# Mutating a helical minibinder against calmodulin

The starting design is a 70-residue minibinder whose two helices lie between the lobes of calmodulin from Mucorineae. Its aromatic and aliphatic side chains meet methionine-rich surfaces, while its arginines pair with surrounding acidic residues.

Target: MTTGLSTEQLADCHDAFSLFDHNNDGAIDASELGRVMKSLGLDPTADELMDMIGDYDFDSNGKIEYKEFMEMMSKICDKDETESDLVDAFKVFDKNDDGYITHDELRSVMKHLGQNMRESELNEMIKEADVNGDGKIDYKEFAKMMSSTN

Starting binder: MSEKEKRRLFRRYFRIAFLFFRLLRRRVKRREERERRRGGLTREKVERRKKRVEQLFLLFFKLIYLKIWN

The predicted pose of the binder on its target:
């Protein structure tokens, strides 16, 4: 049942929820979030995990259910401040604020997360977005990659 | 899986990670708007919450990488 999302957006939301819902029970709890974070090299405290879940106020049962996730995503799309959100997301990678995400910045970000990417894999990620082939991703290219239709 | 298929899946999943980032950022911003009116919002709280959301976004990005290339 749609709540203001396109068919493609609904499929994308299902995919996102499935990445966190490891046991496929239709809900994500603090222990699952914690295990995913630990498997990726982070060590959140129990208090941090509860703050993350509590910040988003999902039914007070300590879980995020798929139906609640979908309703929240449709409300965000309805209010459409997409440009500001894109700038914020771009700045997560553009650490020196020069307007570009570089090969070295992406490698450094992943290394801080405990992942040494192979050069071929890193090149594939940049190649997907790098229209002019200069090894950098500017904001315009980043925004185009976030387009829903390609 | 072919190289082209990996790039296509990465783009789709990264767009999903962006939607998740939007959800978290907007919820934190709405909470901070209420706190600004009531008082009790500090610069330290804003920065800590911003970093927390950014860490979750990067975690999702790493998870997508591992799913596609492992």
């Amino acid at each position: 049942m749609t709540t203001g999302l396109s068919t493609e957006q609904l499929a994308d939301c299902h995919d996102a929820f499935s990445l966190f819902d490891h046991n496929n029970d239709g809900a994500i709890d603090a222990s699952e979030l914690g295990r995913v974070m630990k498997s990726l090299g982070l060590d959140p405290t129990a208090d941090e995990l509860m703050d993350m879940i509590g910040d988003y106020d999902f039914d007070s049962n300590g879980k995020i259910e798929y139906k609640e996730f979908m309703e929240m995503m449709s409300k965000i799309c309805d209010k459409d401040e997409t440009e500001s959100d894109l700038v914020d997301a771009f700045k997560v990678f553009d650490k020196n604020d020069d307007g570009y995400i570089t090969h070295d910045e992406l490698r450094s970000v992943m290394k801080h997360l405990g992942q040494n990417m192979r050069e071929s894999e890193l090149n594939e990620m940049i190649k997907e977005a790098d229209v002019n082939g200069d090894g950098k991703i500017d904001y315009k290219e980043f925004a185009k990659m976030m387009s829903s239709t390609n | 899986m072919s190289e082209k298929e990996k790039r296509r899946l990465f783009r789709r999943y990264f767009r999903i990670a962006f939607l998740f980032f939007r959800l978290l950022r907007r919820r934190v911003k709405r909470r901070e708007e209420r706190e600004r009116r009531r008082g009790g919002l500090t610069r330290e709280k804003v920065e800590r919450r911003k970093k927390r959301v950014e860490q979750l976004f990067l975690l999702f990005f790493k998870l997508i990488y591992l799913k596609i290339w492992n």

Every structure and outcome here is computed, and none is measured. Mutations always refer to the binder.

## R11S, R25N, F61M

Q: R11 and R25 form salt bridges with target E128 and D88, and F61 nestles among target F93, L106, M110 and M125. Is R11S/R25N/F61M predicted to be stronger, weaker or unchanged as a binder?

A: Weaker, with no reliable placement. Lost charge pairing or aromatic packing could be responsible.

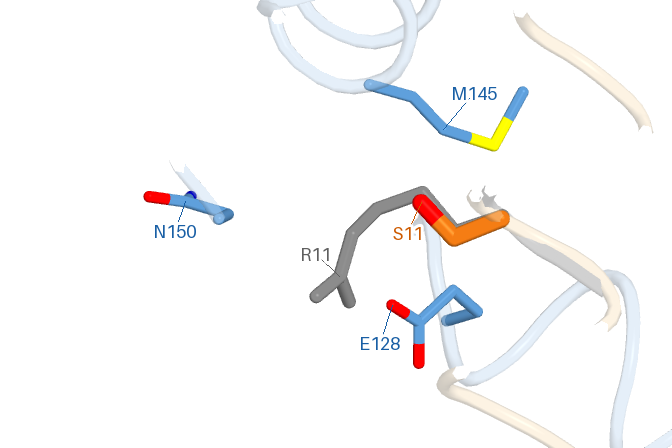
R11S overlaid on the earlier pose, with the old side chain gray, the new orange, and target E128, M145 and N150 blue. The close-ups each come from a single predicted structure, whose polar contacts are dashed; a bond that most other predictions lack is treated as absent in the text.

## F18Y

Q: F18 rests against target D85, L86, A89 and M146. Is F18Y modelled as tighter or looser than the running best?

A: Tighter, and it carries forward. The ring keeps most of its packing, while the hydroxyl hydrogen-bonds to target E81, which likely suits this acidic rim. Binder R22 also switches its salt bridge from target D85 to E81.

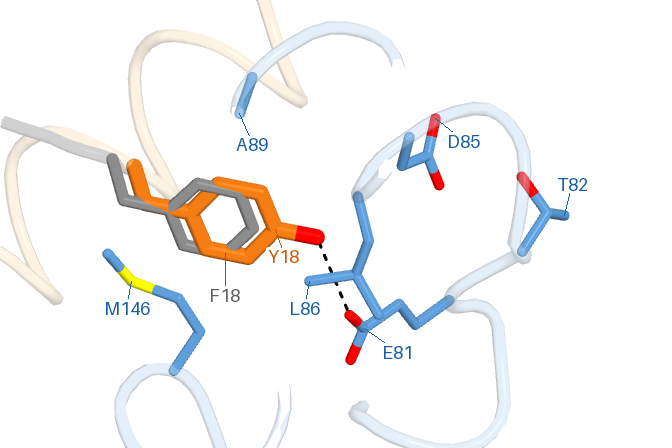
F18Y beside target E81, L86, A89 and M146.

## Y18F, F20Q, L23M, Y65F

Q: Y18 and Y65 hydrogen-bond to target E81 and E121. F20 touches target F69, and L23 target M72, M73 and I76. Which way does predicted binding move with Y18F/F20Q/L23M/Y65F?

A: Sharply downward, leaving the pose uncertain. Removing the hydroxyls and making a greasy contact polar may both contribute.

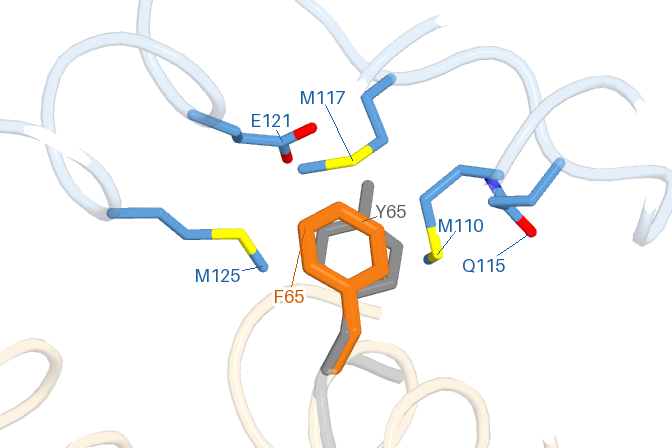
Y65F overlaid on the earlier pose near target M117 and E121.

## I64L

Q: I64 only grazes target L19. Does I64L strengthen, weaken or preserve predicted binding?

A: It weakens it greatly, and no dependable pose emerges. So slight a contact does not explain the loss.

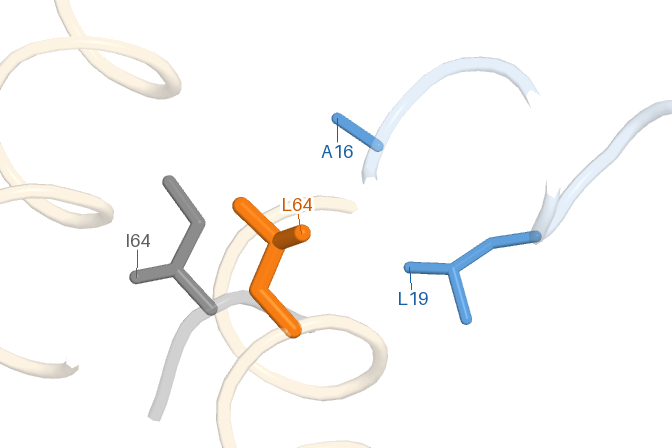
I64L beside target A16 and L19.

## I16V

Q: I16 lies against target D12 and C13. Is I16V expected to bind more tightly or loosely than the running best?

A: Neither, so I16 stays. Valine keeps those contacts and adds target A16, suggesting that the smaller branched side chain suffices.

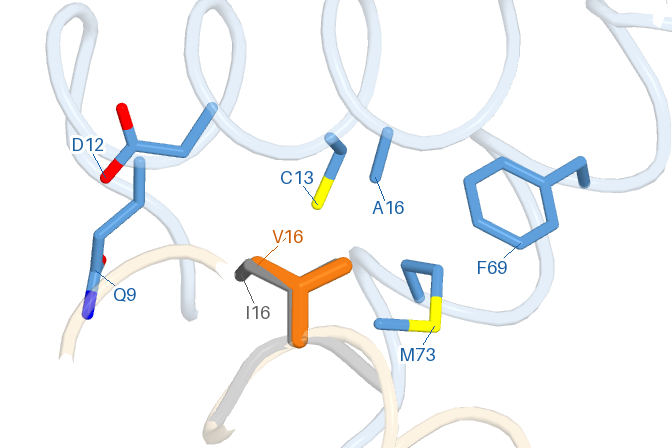
I16V beside target D12, C13 and A16.

## K62Y

Q: K62 runs along target L40, M110, L113 and Q115, hydrogen-bonding to the L113 backbone. Where does K62Y take computed affinity?

A: Downward. Tyrosine bonds to target Q115 instead, and binder Y65 loses contact with target M110 and Q115, perhaps crowded by the new ring.

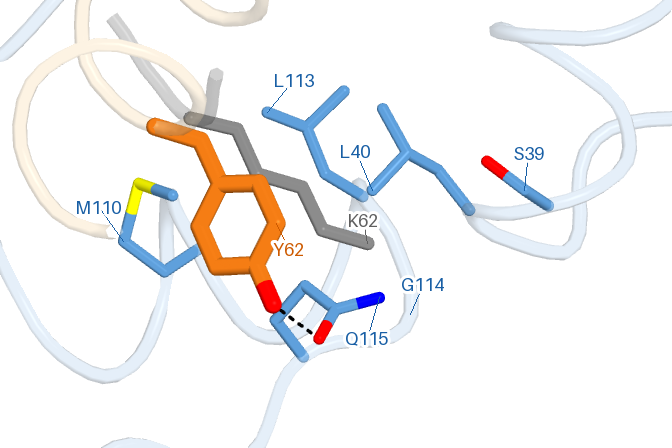
K62Y among target L40, M110, L113 and Q115.

## R8L, F21E, R22M, L58I

Q: R8 brushes target E128, and R22 pairs with target E81. F21 and L58 share the hydrophobic patch around target V92. Is R8L/F21E/R22M/L58I predicted to be stronger, weaker or unchanged?

A: Much weaker, without a trustworthy pose. One plausible cause is that E21 brings negative charge beside target D88.

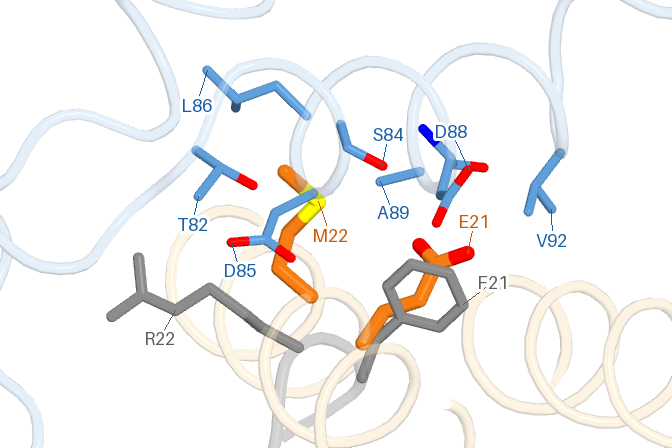
R22M and F21E overlaid on the earlier pose near target D85, D88 and V92.

## Y65H

Q: Y65 sits among target M110, Q115, M117 and M125 and hydrogen-bonds to target E121. Does Y65H tighten or loosen modelled binding?

A: It loosens it, and the placement becomes doubtful. The smaller, more polar histidine probably fills this methionine-lined site less well.

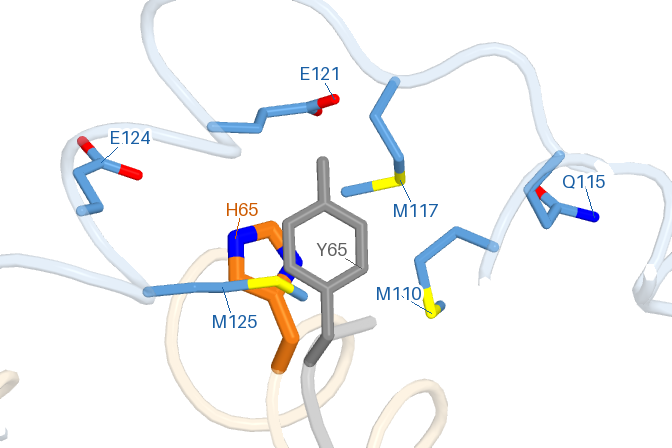
Y65H among target M110, M117, E121 and M125.

## R15N, I16L, L59F, F61W

Q: R15 pairs with target D78, and I16 touches target D12 and C13. L59 meets target V36, M37 and L40, while F61 occupies the pocket around target L106. How does predicted binding shift with R15N/I16L/L59F/F61W?

A: Steeply downward, with no settled pose. Larger rings may overfill their sites, and asparagine cannot keep the salt bridge.

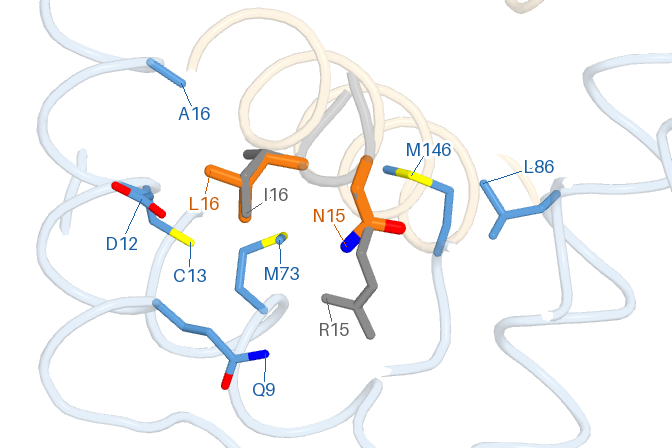
R15N and I16L near target D12, C13 and M146.

## F14I, Y18N, Y65W, K67I

Q: F14 nests among target F93, F142, M145 and M146. Y18 and Y65 bond to target E81 and E121, and K67 touches target L19. Is expected binding stronger, weaker or unchanged with F14I/Y18N/Y65W/K67I?

A: Far weaker, and the binder cannot be reliably placed. Losing the rings at 14 and 18 may leave cavities, though no mutation is isolated.

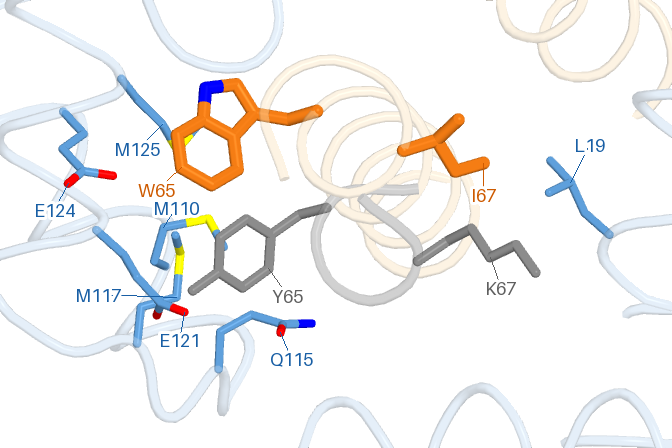
Y65W and K67I near target L19, E121 and M125.

## F21L, Y65W, L66I

Q: F21 covers target D88, A89 and V92, Y65 bonds to target E121, and L66 skims target Q115. Is F21L/Y65W/L66I predicted to be tighter or looser than the running best?

A: Much looser, with an unresolved pose. Tryptophan may fit poorly at 65, but both variants containing it carry other mutations.

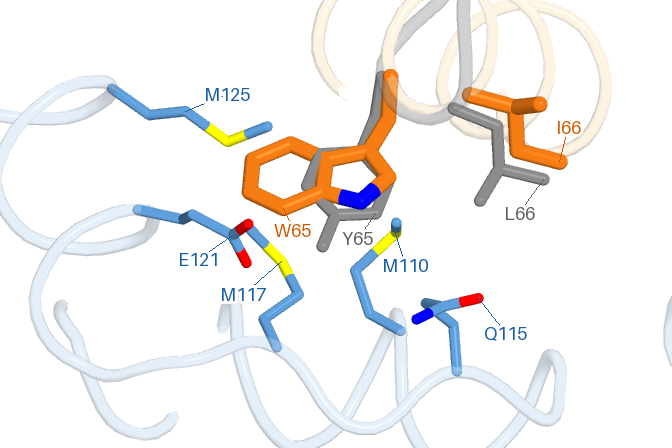
Y65W and L66I overlaid on the earlier pose near target Q115 and E121.

## F10L

Q: F10 leans on target M125. In which direction does F10L move computed binding?

A: Far downward, leaving no convincing pose. Aromatic rings pack well against methionine sulfur, an interaction leucine probably cannot replace.

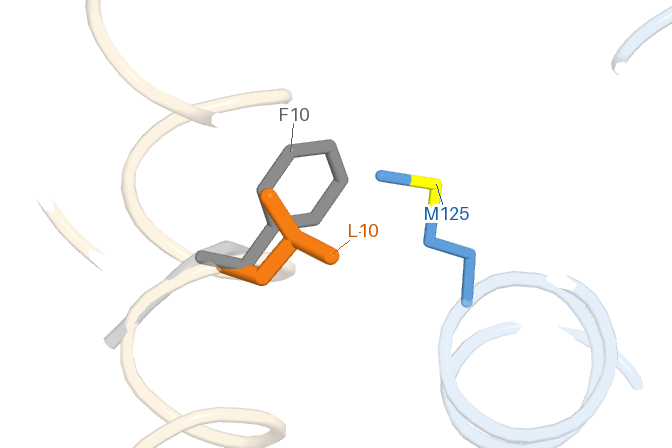
F10L overlaid on the earlier pose beside target M125.

## R15M

Q: R15 pairs with target D78, lies along target M146, S147 and S148, and hydrogen-bonds to the M146 backbone. Does R15M strengthen, weaken or preserve predicted binding?

A: It weakens it severely, and the pose is unreliable. Methionine is long but uncharged and cannot donate that hydrogen bond, suggesting that arginine's polar tip matters.

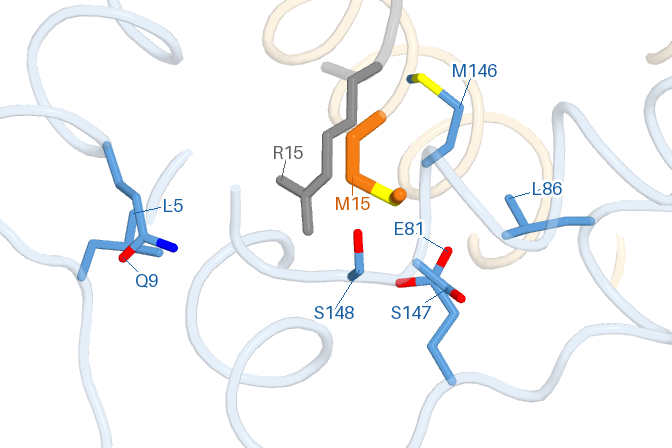
R15M beside target M146, S147 and S148.

## Q55M

Q: Q55 just reaches target M52. Is Q55M modelled as tighter or looser than the running best?

A: Tighter, and it joins F18Y. Methionine lightly brushes target L42 and L113. A nonpolar side chain may suit these leucines, but such faint contacts explain little.

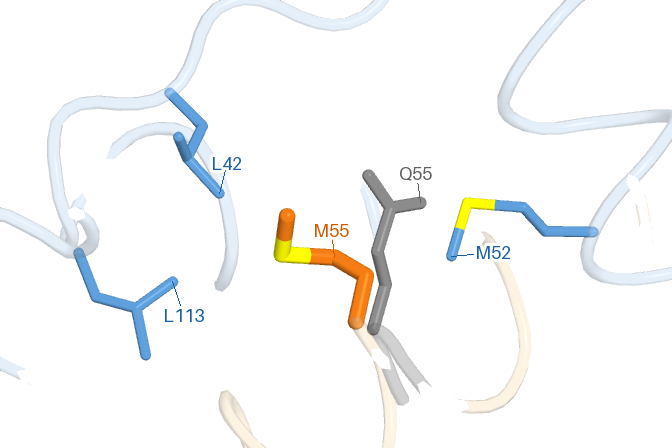
Q55M near target L42, M52 and L113.

## F14Y, F20Y, M55F

Q: F14 fills the pocket around target F142, F20 meets target F69, and M55 grazes target L42 and L113. Which way does F14Y/F20Y/M55F move expected affinity?

A: Strongly downward, with no dependable placement. The new hydroxyls may be buried without partners, or the rigid ring may not fit at 55.

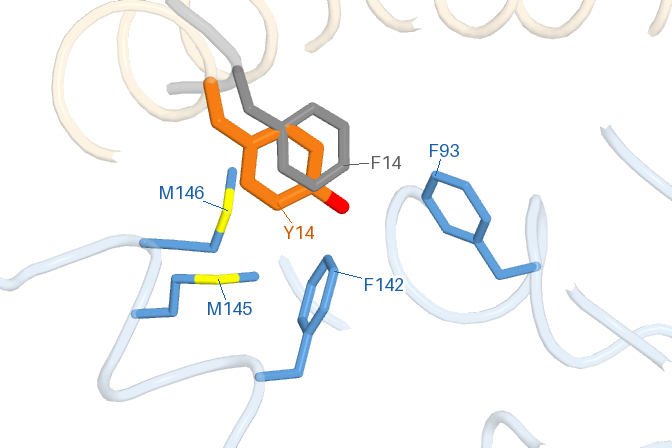
F14Y among target F93, F142, M145 and M146.

## Y13L

Q: Y13 touches target D12 and hydrogen-bonds to target D15. Is Y13L predicted to be stronger, weaker or unchanged?

A: About unchanged, and it is not adopted here. Leucine keeps only the D12 contact, while binder R12 and V28 gain packing against target D12 and D55. The hydrogen bond appears dispensable.

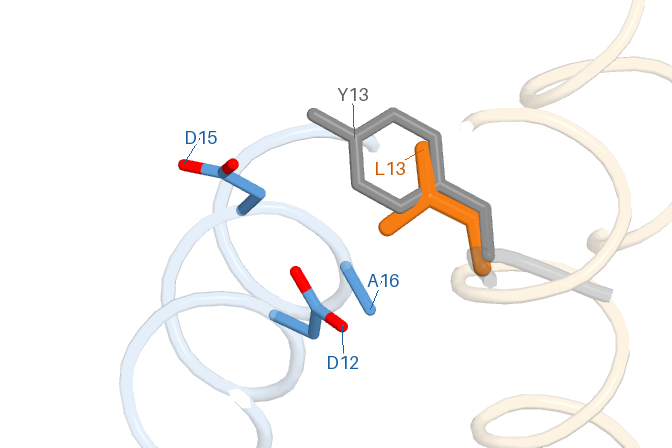
Y13L beside target D12, D15 and A16.

## E3S, L23D, R49E

Q: E3 sits near the like-charged target E124, L23 contacts target M72 and M73, and R49 skims target D55 and Y56. Does E3S/L23D/R49E tighten or loosen modelled binding?

A: It tightens it, and all three carry forward. D23 hydrogen-bonds to target Y56 and touches target I76, S3 grazes target E124, and E49 has no lasting contact. The new bond and reduced repulsion may outweigh salt bridges lost by binder R7, R15 and R52.

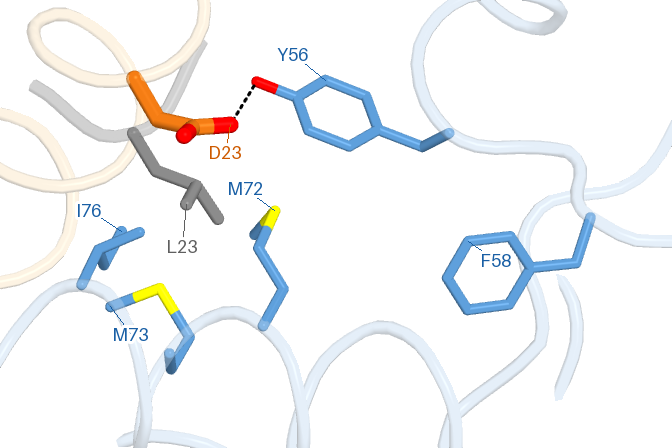
L23D near target Y56, M72, M73 and I76.

## L59V

Q: L59 presses against target F20, V36 and L40. Does L59V move predicted binding up or down?

A: Neither, so L59 stays. Valine trades target V36 for M37, apparently preserving enough hydrophobic contact.

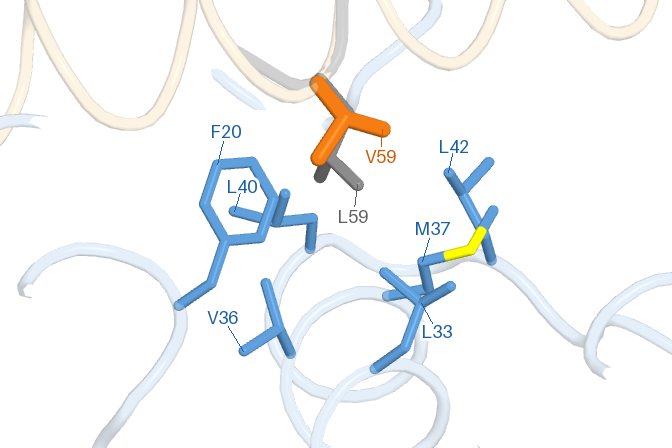
L59V among target F20, V36, M37 and L40.

## L9R, Y13L, F14W, L56F

Q: L9 has no steady partner, Y13 bonds to target D15, F14 occupies the pocket around target F142, and L56 touches target M52. Is L9R/Y13L/F14W/L56F computed to be stronger, weaker or unchanged?

A: Stronger, and all four are kept. R9 forms a salt bridge with target D15, L13 meets target D15 and A16, and W14 keeps its pocket while reaching target I137. F56 makes no stable contact. Fuller packing and the new charge pair may help, but their effects cannot be separated.

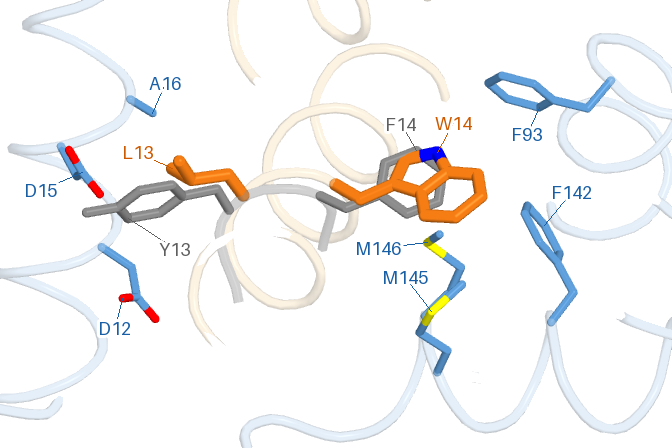
F14W and Y13L near target D15, A16, F93 and F142.

## The overall best

The best design carries E3S, L9R, Y13L, F14W, F18Y, L23D, R49E, Q55M and L56F. It has a confidently modelled interface and is predicted to bind far better than the start.

Final binder: MSSKEKRRRFRRLWRIAYLFFRDLRRRVKRREERERRRGGLTREKVEREKKRVEMFFLLFFKLIYLKIWN

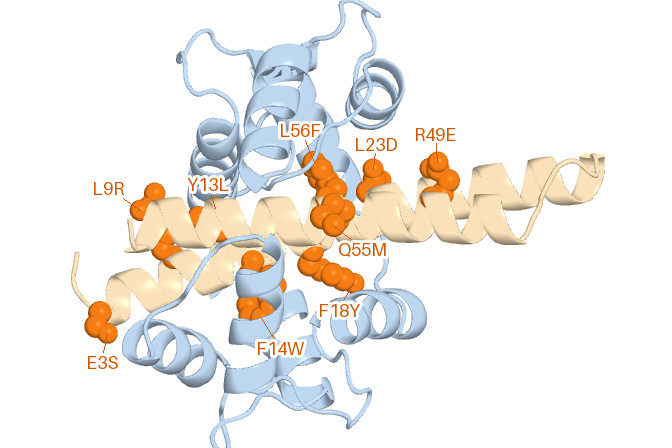
The final complex, with the target pale blue, the binder pale orange and mutated side chains as orange spheres.

## What calmodulin wants from a binder

The predictions favor an aromatic core against the target's methionine-rich surfaces: binder F10, W14, F20, F21, F57, F60, F61 and Y65. Single mutations support F10 and Y65, whereas the others rest on contacts or combined mutations. Tyrosine is favored at 18 and 65, where its hydroxyl reaches a target glutamate.

Around that core, the predictions favor positive side chains facing target acids, as at binder 9, 11, 22 and 25, along with R15 and K62 bonding to the target backbone. Binder 13, 16 and 59 tolerate smaller aliphatic residues, 55 prefers methionine to glutamine, and 23 can accept a hydrogen-bonding aspartate.

They argue against shrinking the rings at binder 10 or 65, removing the charged tips at 15 or 62, and assuming that a conservative mutation such as I64L is harmless because the residue makes little contact.